# Helix-turn-helix protein from Vendettavirus: minibinder replacements

The target is a helix-turn-helix DNA-binding protein from Vendettavirus.

Target sequence: MLEIPRDVMRLVESNVITLSDLGVLVVLSAIADEAGRVVRSYRDLAVLCGYRKSDSVAERLRSLESAGLIEREGRTGFRGERFANMYQLTYEGAQSV

Starting binder: MSREERERLIRDINESITNYLKAGYDLIFFQVAGSLSSNDIQSVNLVFAKPSKSGESFIFEPAIFLPKLNPEESLRKAEEIARSN

Folding the sequences together gives this model.
Amino acid sequence: MLEIPRDVMRLVESNVITLSDLGVLVVLSAIADEAGRVVRSYRDLAVLCGYRKSDSVAERLRSLESAGLIEREGRTGFRGERFANMYQLTYEGAQSV
Amino acid sequence: MSREERERLIRDINESITNYLKAGYDLIFFQVAGSLSSNDIQSVNLVFAKPSKSGESFIFEPAIFLPKLNPEESLRKAEEIARSN
């Protein structure tokens, strides 16, 4: 069972984010660790969210970031290789107590 | 996927929707990678929502279907994804 504060739903009601954005946030929240962090590629997230193309989920993630619901951090390896992004959930209650 | 596999998937989706609606949830998100009218379905994601008793939050239930795997394999994969975080 996943609880998300009503304030997030107000963002949907006021058109700050879409229902599609909320759907992605719910998937992130469901797979996040106890600290509210998710480490996944765009491709993995696309599969979990029901998108054929990773660009579609990337757009949803940018909307969530702009709304202050997640923070994204790019990770780069020692030799310049890219690791999967880390997403930090930032809405109230995202972390387990 | 076979026609039989697609029909089973659709039945499972309908059962999920029916059960969550009976439990007081609304279906707020329904996304398909592929087409339910074809045998080329990569994934289906449903999200159900209802308000909490206090009204301070909403309760969400995602239902993720990965039809390239049988139901047991789909459950194991979903659990593996959850644990890998």

Every structure, contact and outcome on this page is a model's computed view of the interface, not a laboratory measurement.

## Q31Y/N45D

With Q31Y/N45D placed on the starting design, predicted binding is strongly reduced, and the starting design remains the running best. Binder Q31, on strand 1, lies against target C49, G50 and Y51. Binder N45, on strand 2, touches target C49, and its side chain hydrogen-bonds to the backbone of target L48. The candidate has no reliable predicted pose, so its new contacts cannot be read. D45 brings a negative charge and Y31 a bulky ring, but the pair cannot be separated here.

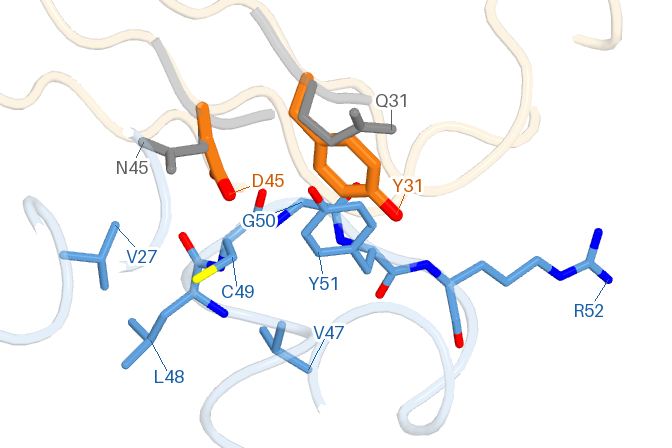
Close-up of Q31Y/N45D laid onto the earlier design's pose, with the old side chains in gray, the new ones in orange and target residues, including L48, C49, G50 and Y51, in blue. These views use one predicted model apiece and draw its polar contacts as dashes; the text goes by what most predictions agree on, which may be fewer bonds.

## I59W

For the single replacement I59W, predicted binding is essentially unchanged, and the running best stays as it is. Binder I59 sits on strand 3 against target M1 and E3, and W59 keeps both contacts. Nearby, binder S57 now touches target E3 and binder E61 touches target M1, while the backbone hydrogen bond from binder G55 to target R6 disappears. The likely reading is that a large hydrophobic side chain serves here whether or not it is aromatic.

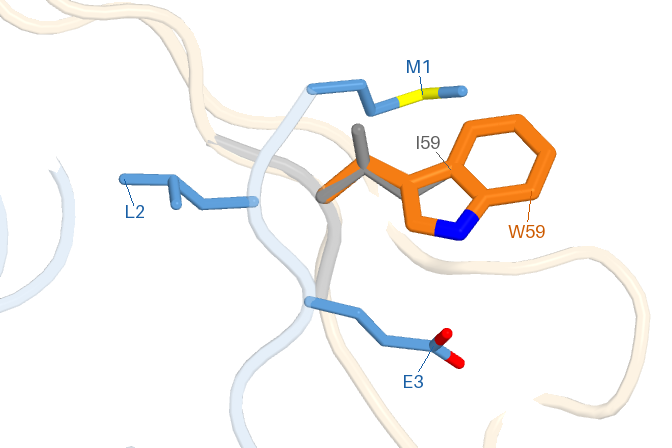
Close-up of I59W beside target M1, L2 and E3.

## I28T/Q42N/E56F

The candidate I28T/Q42N/E56F has strongly reduced predicted binding and is not carried forward. In the running best, binder I28 on strand 1 rests on target L22, and binder Q42 on strand 2 makes only a marginal contact with target R52. Binder E56, in the loop before strand 3, pairs with target R6 backbone to backbone. No trustworthy pose is predicted for the triple replacement. T28 is smaller and more polar than isoleucine, a plausible handicap beside a leucine, but any of the three changes could be responsible.

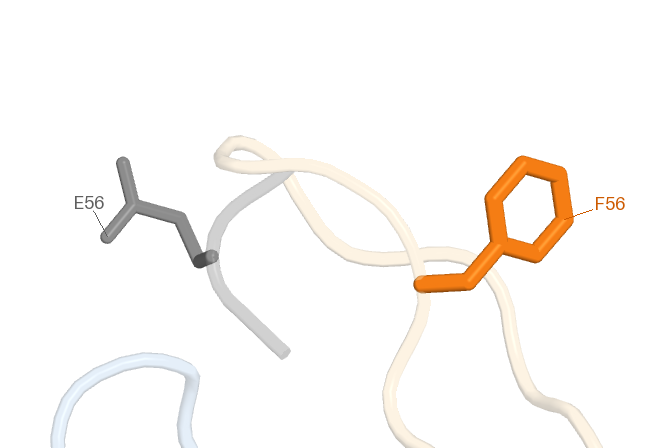
Close-up of E56F laid onto the earlier design's pose, where no target residue is close enough to be drawn.

## F58Q

F58Q, made alone, leaves predicted binding much weaker, so the running best keeps F58. This strand 3 residue of the binder packs its ring on target R6 and M9, while its backbone hydrogen-bonds with the backbone of target I4. The model does not settle on a pose for Q58. Because nothing else changes, the loss belongs to this position. Glutamine is polar and has no ring, which probably makes it a poor substitute against the methionine.

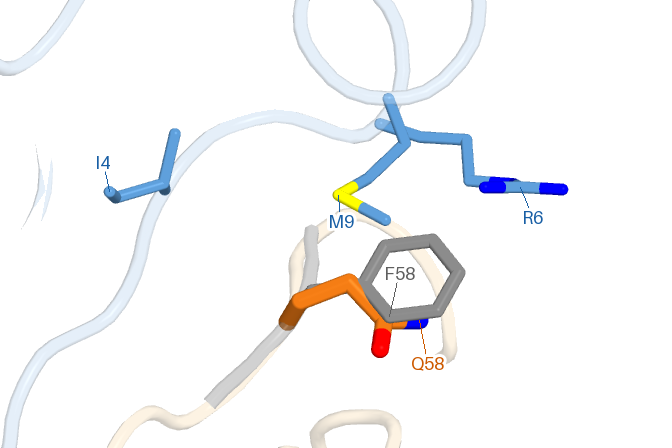
Close-up of F58Q beside target I4, R6 and M9.

## F58W/N85H

Predicted binding is improved for F58W/N85H, which becomes the running best. On strand 3, W58 keeps everything F58 has: the backbone pairing with target I4 and the packing on target R6 and M9. At the binder's C-terminal end, N85 has no lasting target contact, whereas H85 reaches target I31, A32 and D33, and its side chain hydrogen-bonds to the backbone of I31 and A32. Binder G55 loses its backbone hydrogen bond to target R6. The new contacts at H85 may help, but the two replacements are not tested apart.

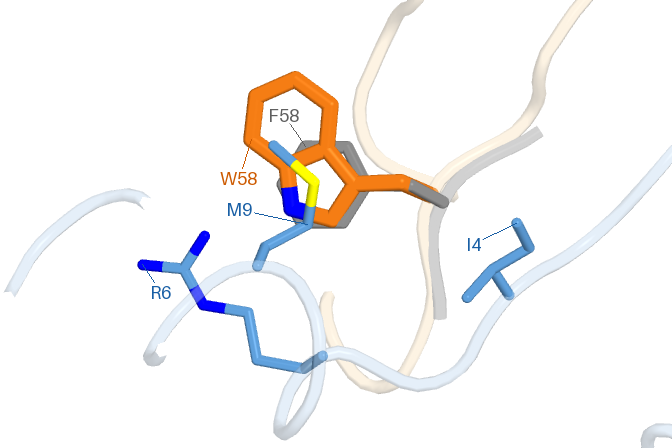
Close-up of F58W beside target I4, R6 and M9.

## N45L

N45L, a single replacement, gives much stronger predicted binding and is carried forward as the running best. On strand 2, binder N45 had a side-chain hydrogen bond to the backbone of target L48 and a contact with target C49. L45 gives up the hydrogen bond, keeps C49 and adds target V27. Around it, binder F29 gains target L19 but loses Y51, binder Q42 now rests on target R52, and binder I28 loses its firm contact with L22. The inference is that a hydrophobic side chain suits the valine and cysteine better than a polar amide does.

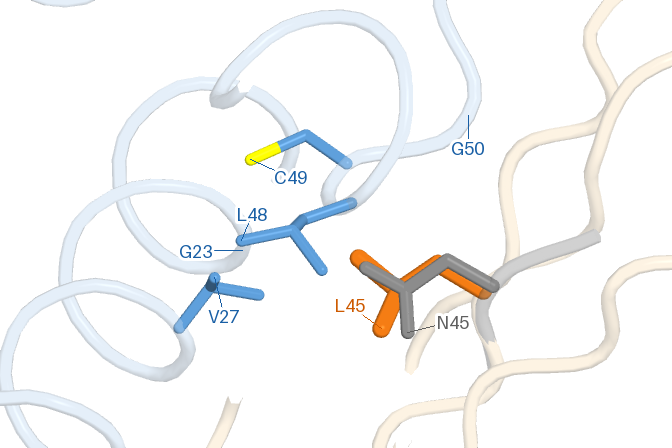
Close-up of N45L beside target G23, V27, L48, C49 and G50.

## I59T

With I59T, predicted binding is reduced, and the running best retains I59. The isoleucine packs on target M1 and E3 from strand 3 of the binder; T59 still meets M1 but no longer E3. Threonine is smaller and more polar than isoleucine, so it probably covers less of this edge of the target. The tryptophan tried earlier at this position keeps both contacts.

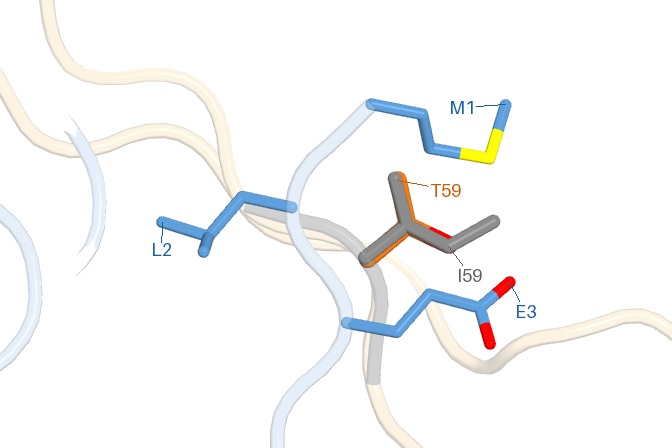
Close-up of I59T beside target M1, L2 and E3.

## I28E/Q42A

I28E/Q42A has reduced predicted binding, and the running best does not change. Binder I28 now only grazes target L19 and L22, and E28 grazes L19 alone. On strand 2, binder Q42 packs on target R52, while the shorter A42 hardly reaches it. A charged glutamate beside leucines is an unfavorable match, and the alanine surrenders contact with the arginine. Either change could account for the loss, and the candidate does not say which matters more.

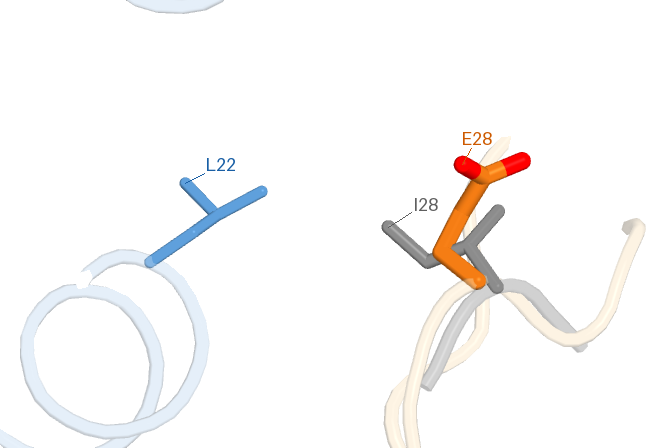
Close-up of I28E beside target L22.

## S84W/H85F

For S84W/H85F, predicted binding is about the same, and the running best is kept. In its present pose, binder H85 has no lasting target contact, unlike when it was introduced, and S84 on helix 2 only skims target I31 and R40. F85 picks up target A30, but W84 holds nothing steadily, and binder F60 on strand 3 loses its contact with target L2. One contact gained and others lost may roughly cancel, in keeping with an end of the binder that has little fixed role.

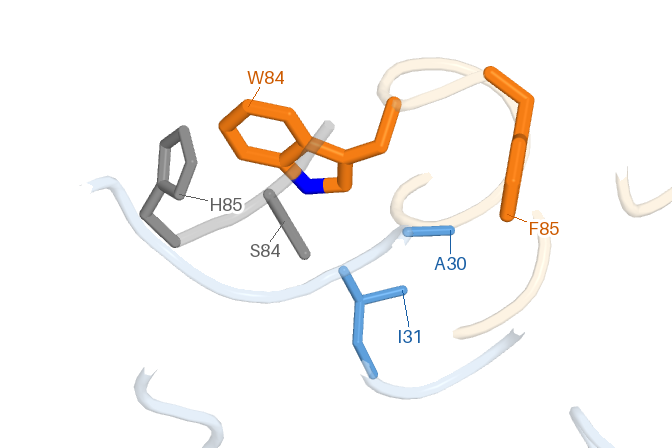
Close-up of S84W/H85F, with the old binder laid onto the new pose, beside target A30 and I31.

## I28M/E56W

Predicted binding is unchanged, within the model's resolution, for I28M/E56W, and the running best stands. On strand 1, M28 packs on target M9 and L19, a firmer hold than I28 has on L19 and L22. In the loop, W56 preserves the backbone-to-backbone hydrogen bond that E56 makes with target R6. That bond does not depend on the glutamate side chain, which probably explains why this position can accept a very different residue here.

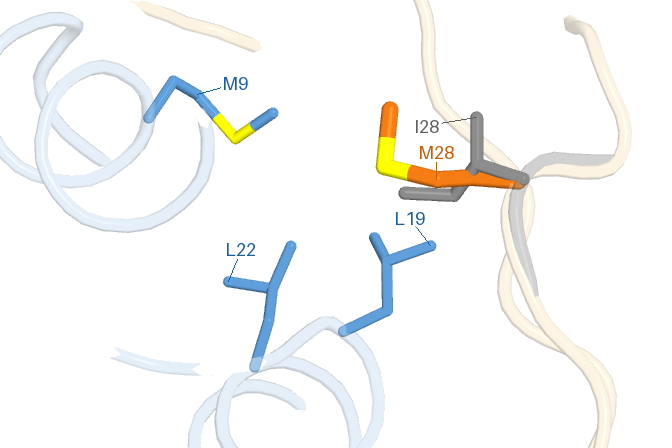
Close-up of I28M beside target M9, L19 and L22.

## I59A

I59A lowers predicted binding, so I59 stays in the running best. A59 still touches target M1 but loses target E3, the same loss seen with threonine. Binder E61 gains a side-chain hydrogen bond to the backbone of M1, and this does not make up the difference. Alanine is hydrophobic but small, which suggests that size as well as greasiness counts at this position on strand 3.

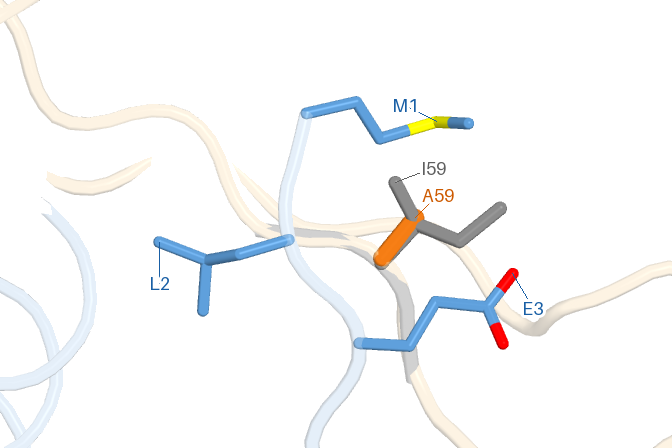
Close-up of I59A beside target M1, L2 and E3.

## W58F/K77R/H85N

The candidate W58F/K77R/H85N shows improved predicted binding and becomes the running best. Two of its replacements restore the starting residues, F58 and N85. In the previous running best, W58 pairs with the backbone of target I4 but packs only on M9; F58 keeps that pairing and packs on both R6 and M9. Binder residues 77, on helix 2, and 85 have no steady target contact before or after. The recovered contact with R6 is a possible contributor, though the three changes come together.

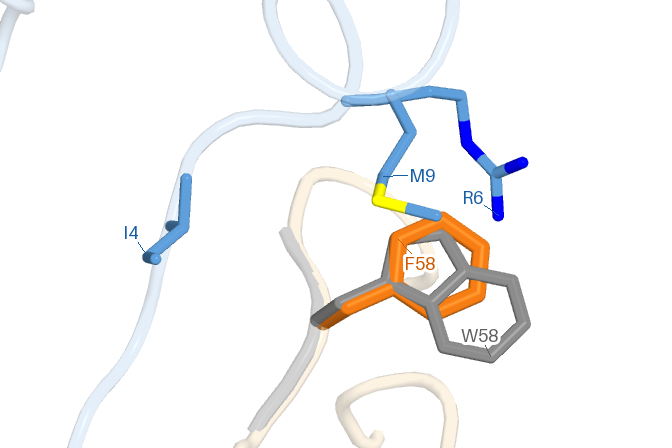
Close-up of W58F beside target I4, R6 and M9.

## Q42L/L45F/S57Y

With Q42L/L45F/S57Y, predicted binding falls sharply, and the running best is retained. All three binder residues face the target: Q42 packs on R52, L45 on V27 and C49, and the side chain of S57, on strand 3, hydrogen-bonds to E3. The model offers no dependable pose for the candidate. Y57 and F45 are both much larger than the residues they replace, so crowding is possible, but the contacts cannot confirm it or single out one change.

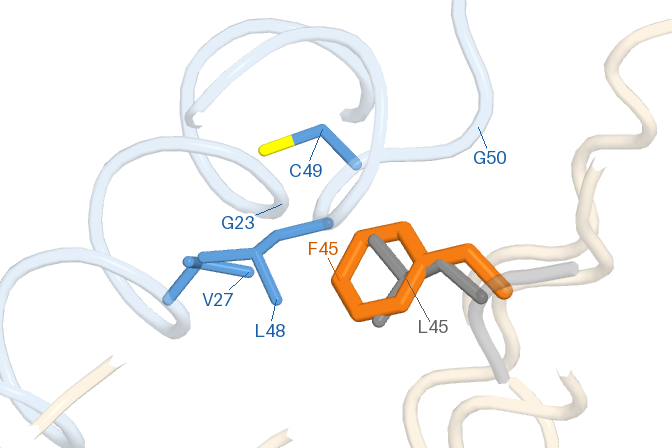
Close-up of L45F beside target G23, V27, L48, C49 and G50.

## N14D/F29N/R76K

N14D/F29N/R76K leaves predicted binding about level, and the running best is unchanged. Binder positions 14 and 76 lie on the helices, without steady target contact. On strand 1, F29 packs on target L19, S20 and G23; N29 replaces that with a side-chain hydrogen bond to the backbone of L19. Binder Q31 also gains a side-chain hydrogen bond to the backbone of target G50. These polar contacts may offset the loss of the ring.

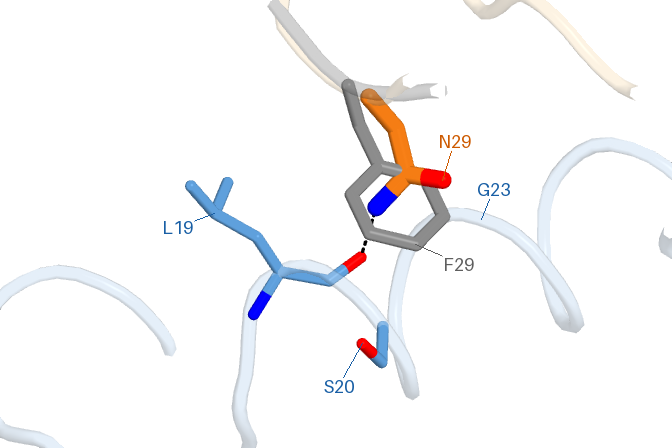
Close-up of F29N beside target L19, S20 and G23.

## R3K/N19L/F29N

Predicted binding is again unchanged for R3K/N19L/F29N, and the running best remains in place. Binder residues 3 and 19 are on helix 1, away from the target. This time N29 only brushes target L19, S20 and G23 and forms no hydrogen bond with them, while Q31 again gains its side-chain hydrogen bond to the backbone of target G50. That new bond may compensate for the weaker packing at position 29.

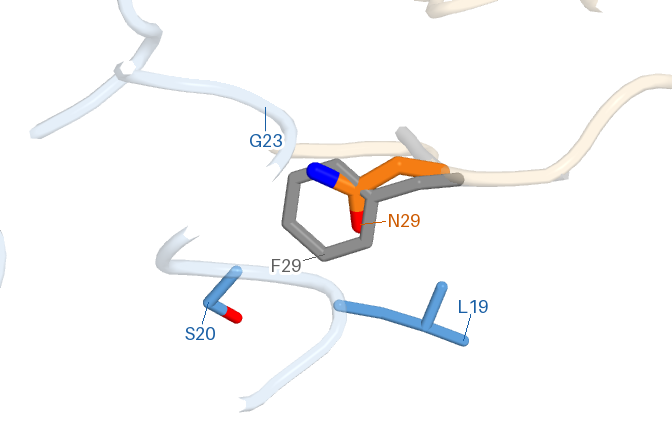
Close-up of F29N beside target L19, S20 and G23.

## D12L/S74P

D12L/S74P brings improved predicted binding and is carried forward as the running best. Neither position touches the target before or after: D12 is on helix 1 of the binder and S74 on helix 2. The contacts therefore do not explain the gain, and the two replacements are not tested separately. Proline is often disruptive inside a helix, so this result should not be read as a general rule.

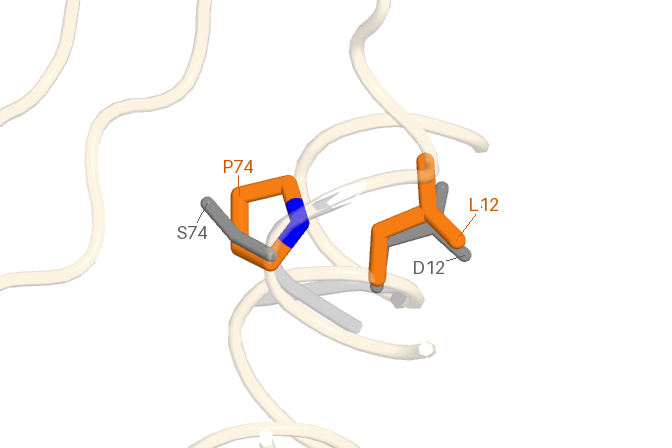
Close-up of D12L/S74P, where no target residue is close enough to be drawn.

## F29W

The single replacement F29W leaves predicted binding unchanged, and the running best keeps F29. W29 still packs on target L19 and S20 but loses G23. It remains a large aromatic side chain, which probably lets it do much the same job on this part of the target.

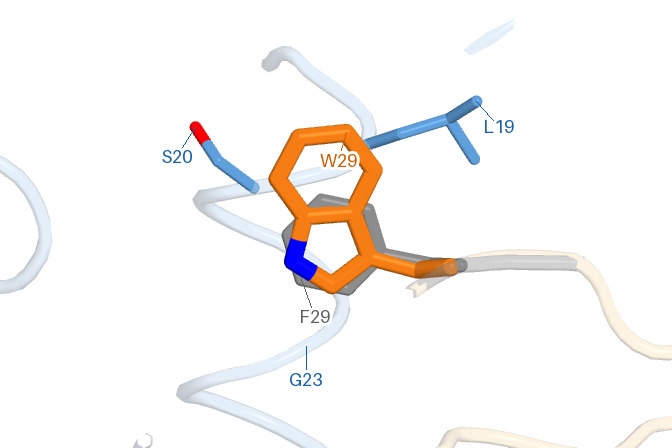
Close-up of F29W beside target L19, S20 and G23.

## E56Y/F58E

For E56Y/F58E, predicted binding is strongly reduced, and the running best is not replaced. Binder E56 pairs with the backbone of target R6, and binder F58 packs on R6 and M9 while pairing with the backbone of I4. No convincing pose emerges for the candidate. E58 puts a charge where a ring met the methionine, a likely problem given the loss with F58Q alone, although Y56 may also contribute.

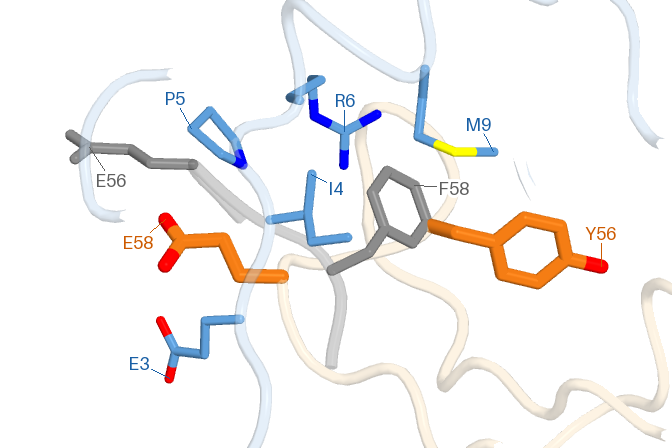
Close-up of E56Y/F58E laid onto the earlier design's pose, beside target E3, I4, P5, R6 and M9.

## L45F/I64V

L45F/I64V has much weaker predicted binding, and the running best stays. F45 holds target V27 and C49 and adds G23, while V64, on strand 3, keeps target L48 but loses V27. Binder Q31 gains side-chain hydrogen bonds to the backbone of C49 and G50. Against that, binder A33 loses its backbone pairing with G50, S43 loses its side-chain bond to the backbone of V47, and F29 loses G23. The larger ring at position 45 may disturb its neighbors, but I64V changes at the same time.

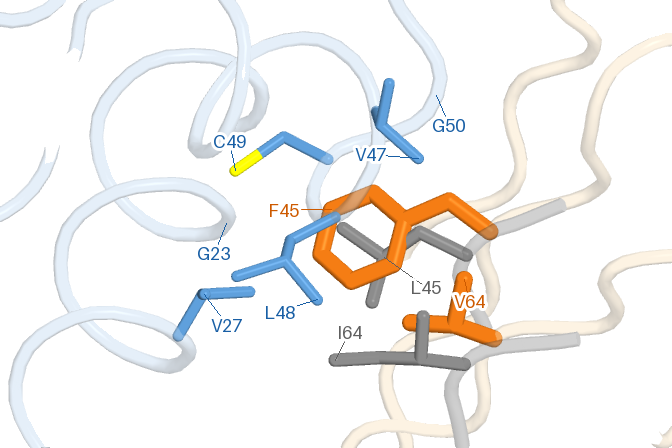
Close-up of L45F/I64V beside target G23, V27, V47, L48, C49 and G50.

## Overall best design

The overall best is the D12L/S74P candidate. Relative to the starting design it carries D12L, N45L, S74P and K77R, and its predicted binding is much stronger.

Final binder: MSREERERLIRLINESITNYLKAGYDLIFFQVAGSLSSNDIQSVLLVFAKPSKSGESFIFEPAIFLPKLNPEEPLRRAEEIARSN

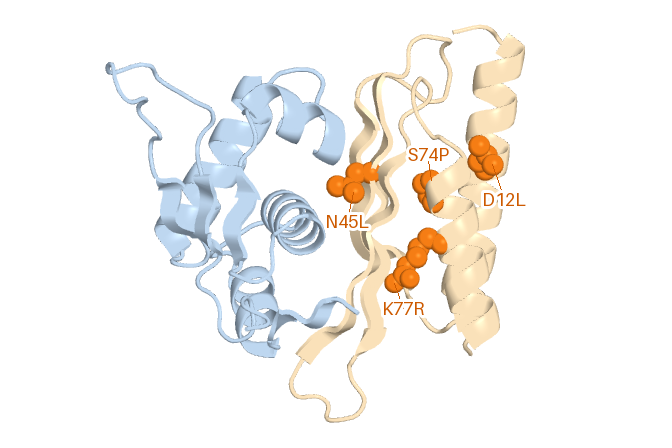
The whole final complex, with the target in pale blue, the binder in pale orange and the side chains that differ from the start as orange spheres.

## What this target wants from a binder

The predictions favor a binder that lays three strands along the target and puts hydrophobic side chains where the target offers its own. Position 45 is the clearest case: leucine against target V27 and C49 is far better than asparagine, while both candidates with phenylalanine there do badly, though always alongside other changes. A medium-sized hydrophobic residue is the safest choice.

Position 58 calls for an aromatic residue against target R6 and M9. Glutamine alone is very damaging, and glutamate fails in a pair. Phenylalanine and tryptophan both appear in improved candidates, so the choice between them is unsettled. Position 59 needs a bulky hydrophobic side chain over target M1 and E3: isoleucine and tryptophan serve equally, while threonine and alanine fall short.

Position 28 probably prefers a hydrophobic residue near target L19 and L22, since methionine is tolerated in its pair and the candidates with threonine or glutamate lose. Position 29 is more forgiving, accepting tryptophan alone and asparagine in combination. At position 42, every candidate that replaces glutamine, which contacts target R52, does worse, but never in isolation.

Backbone pairing also deserves protection, from binder A33 to target G50, E56 to R6, F58 to I4 and F60 to L2, as do the side-chain hydrogen bonds of S43 to the backbone of V47 and of S57 to E3. The predictions advise against polar or charged residues at position 58, small ones at 59, and several simultaneous changes across the contacting strands. Replacements away from the interface can also matter, as D12L/S74P shows, for reasons the contacts do not reveal.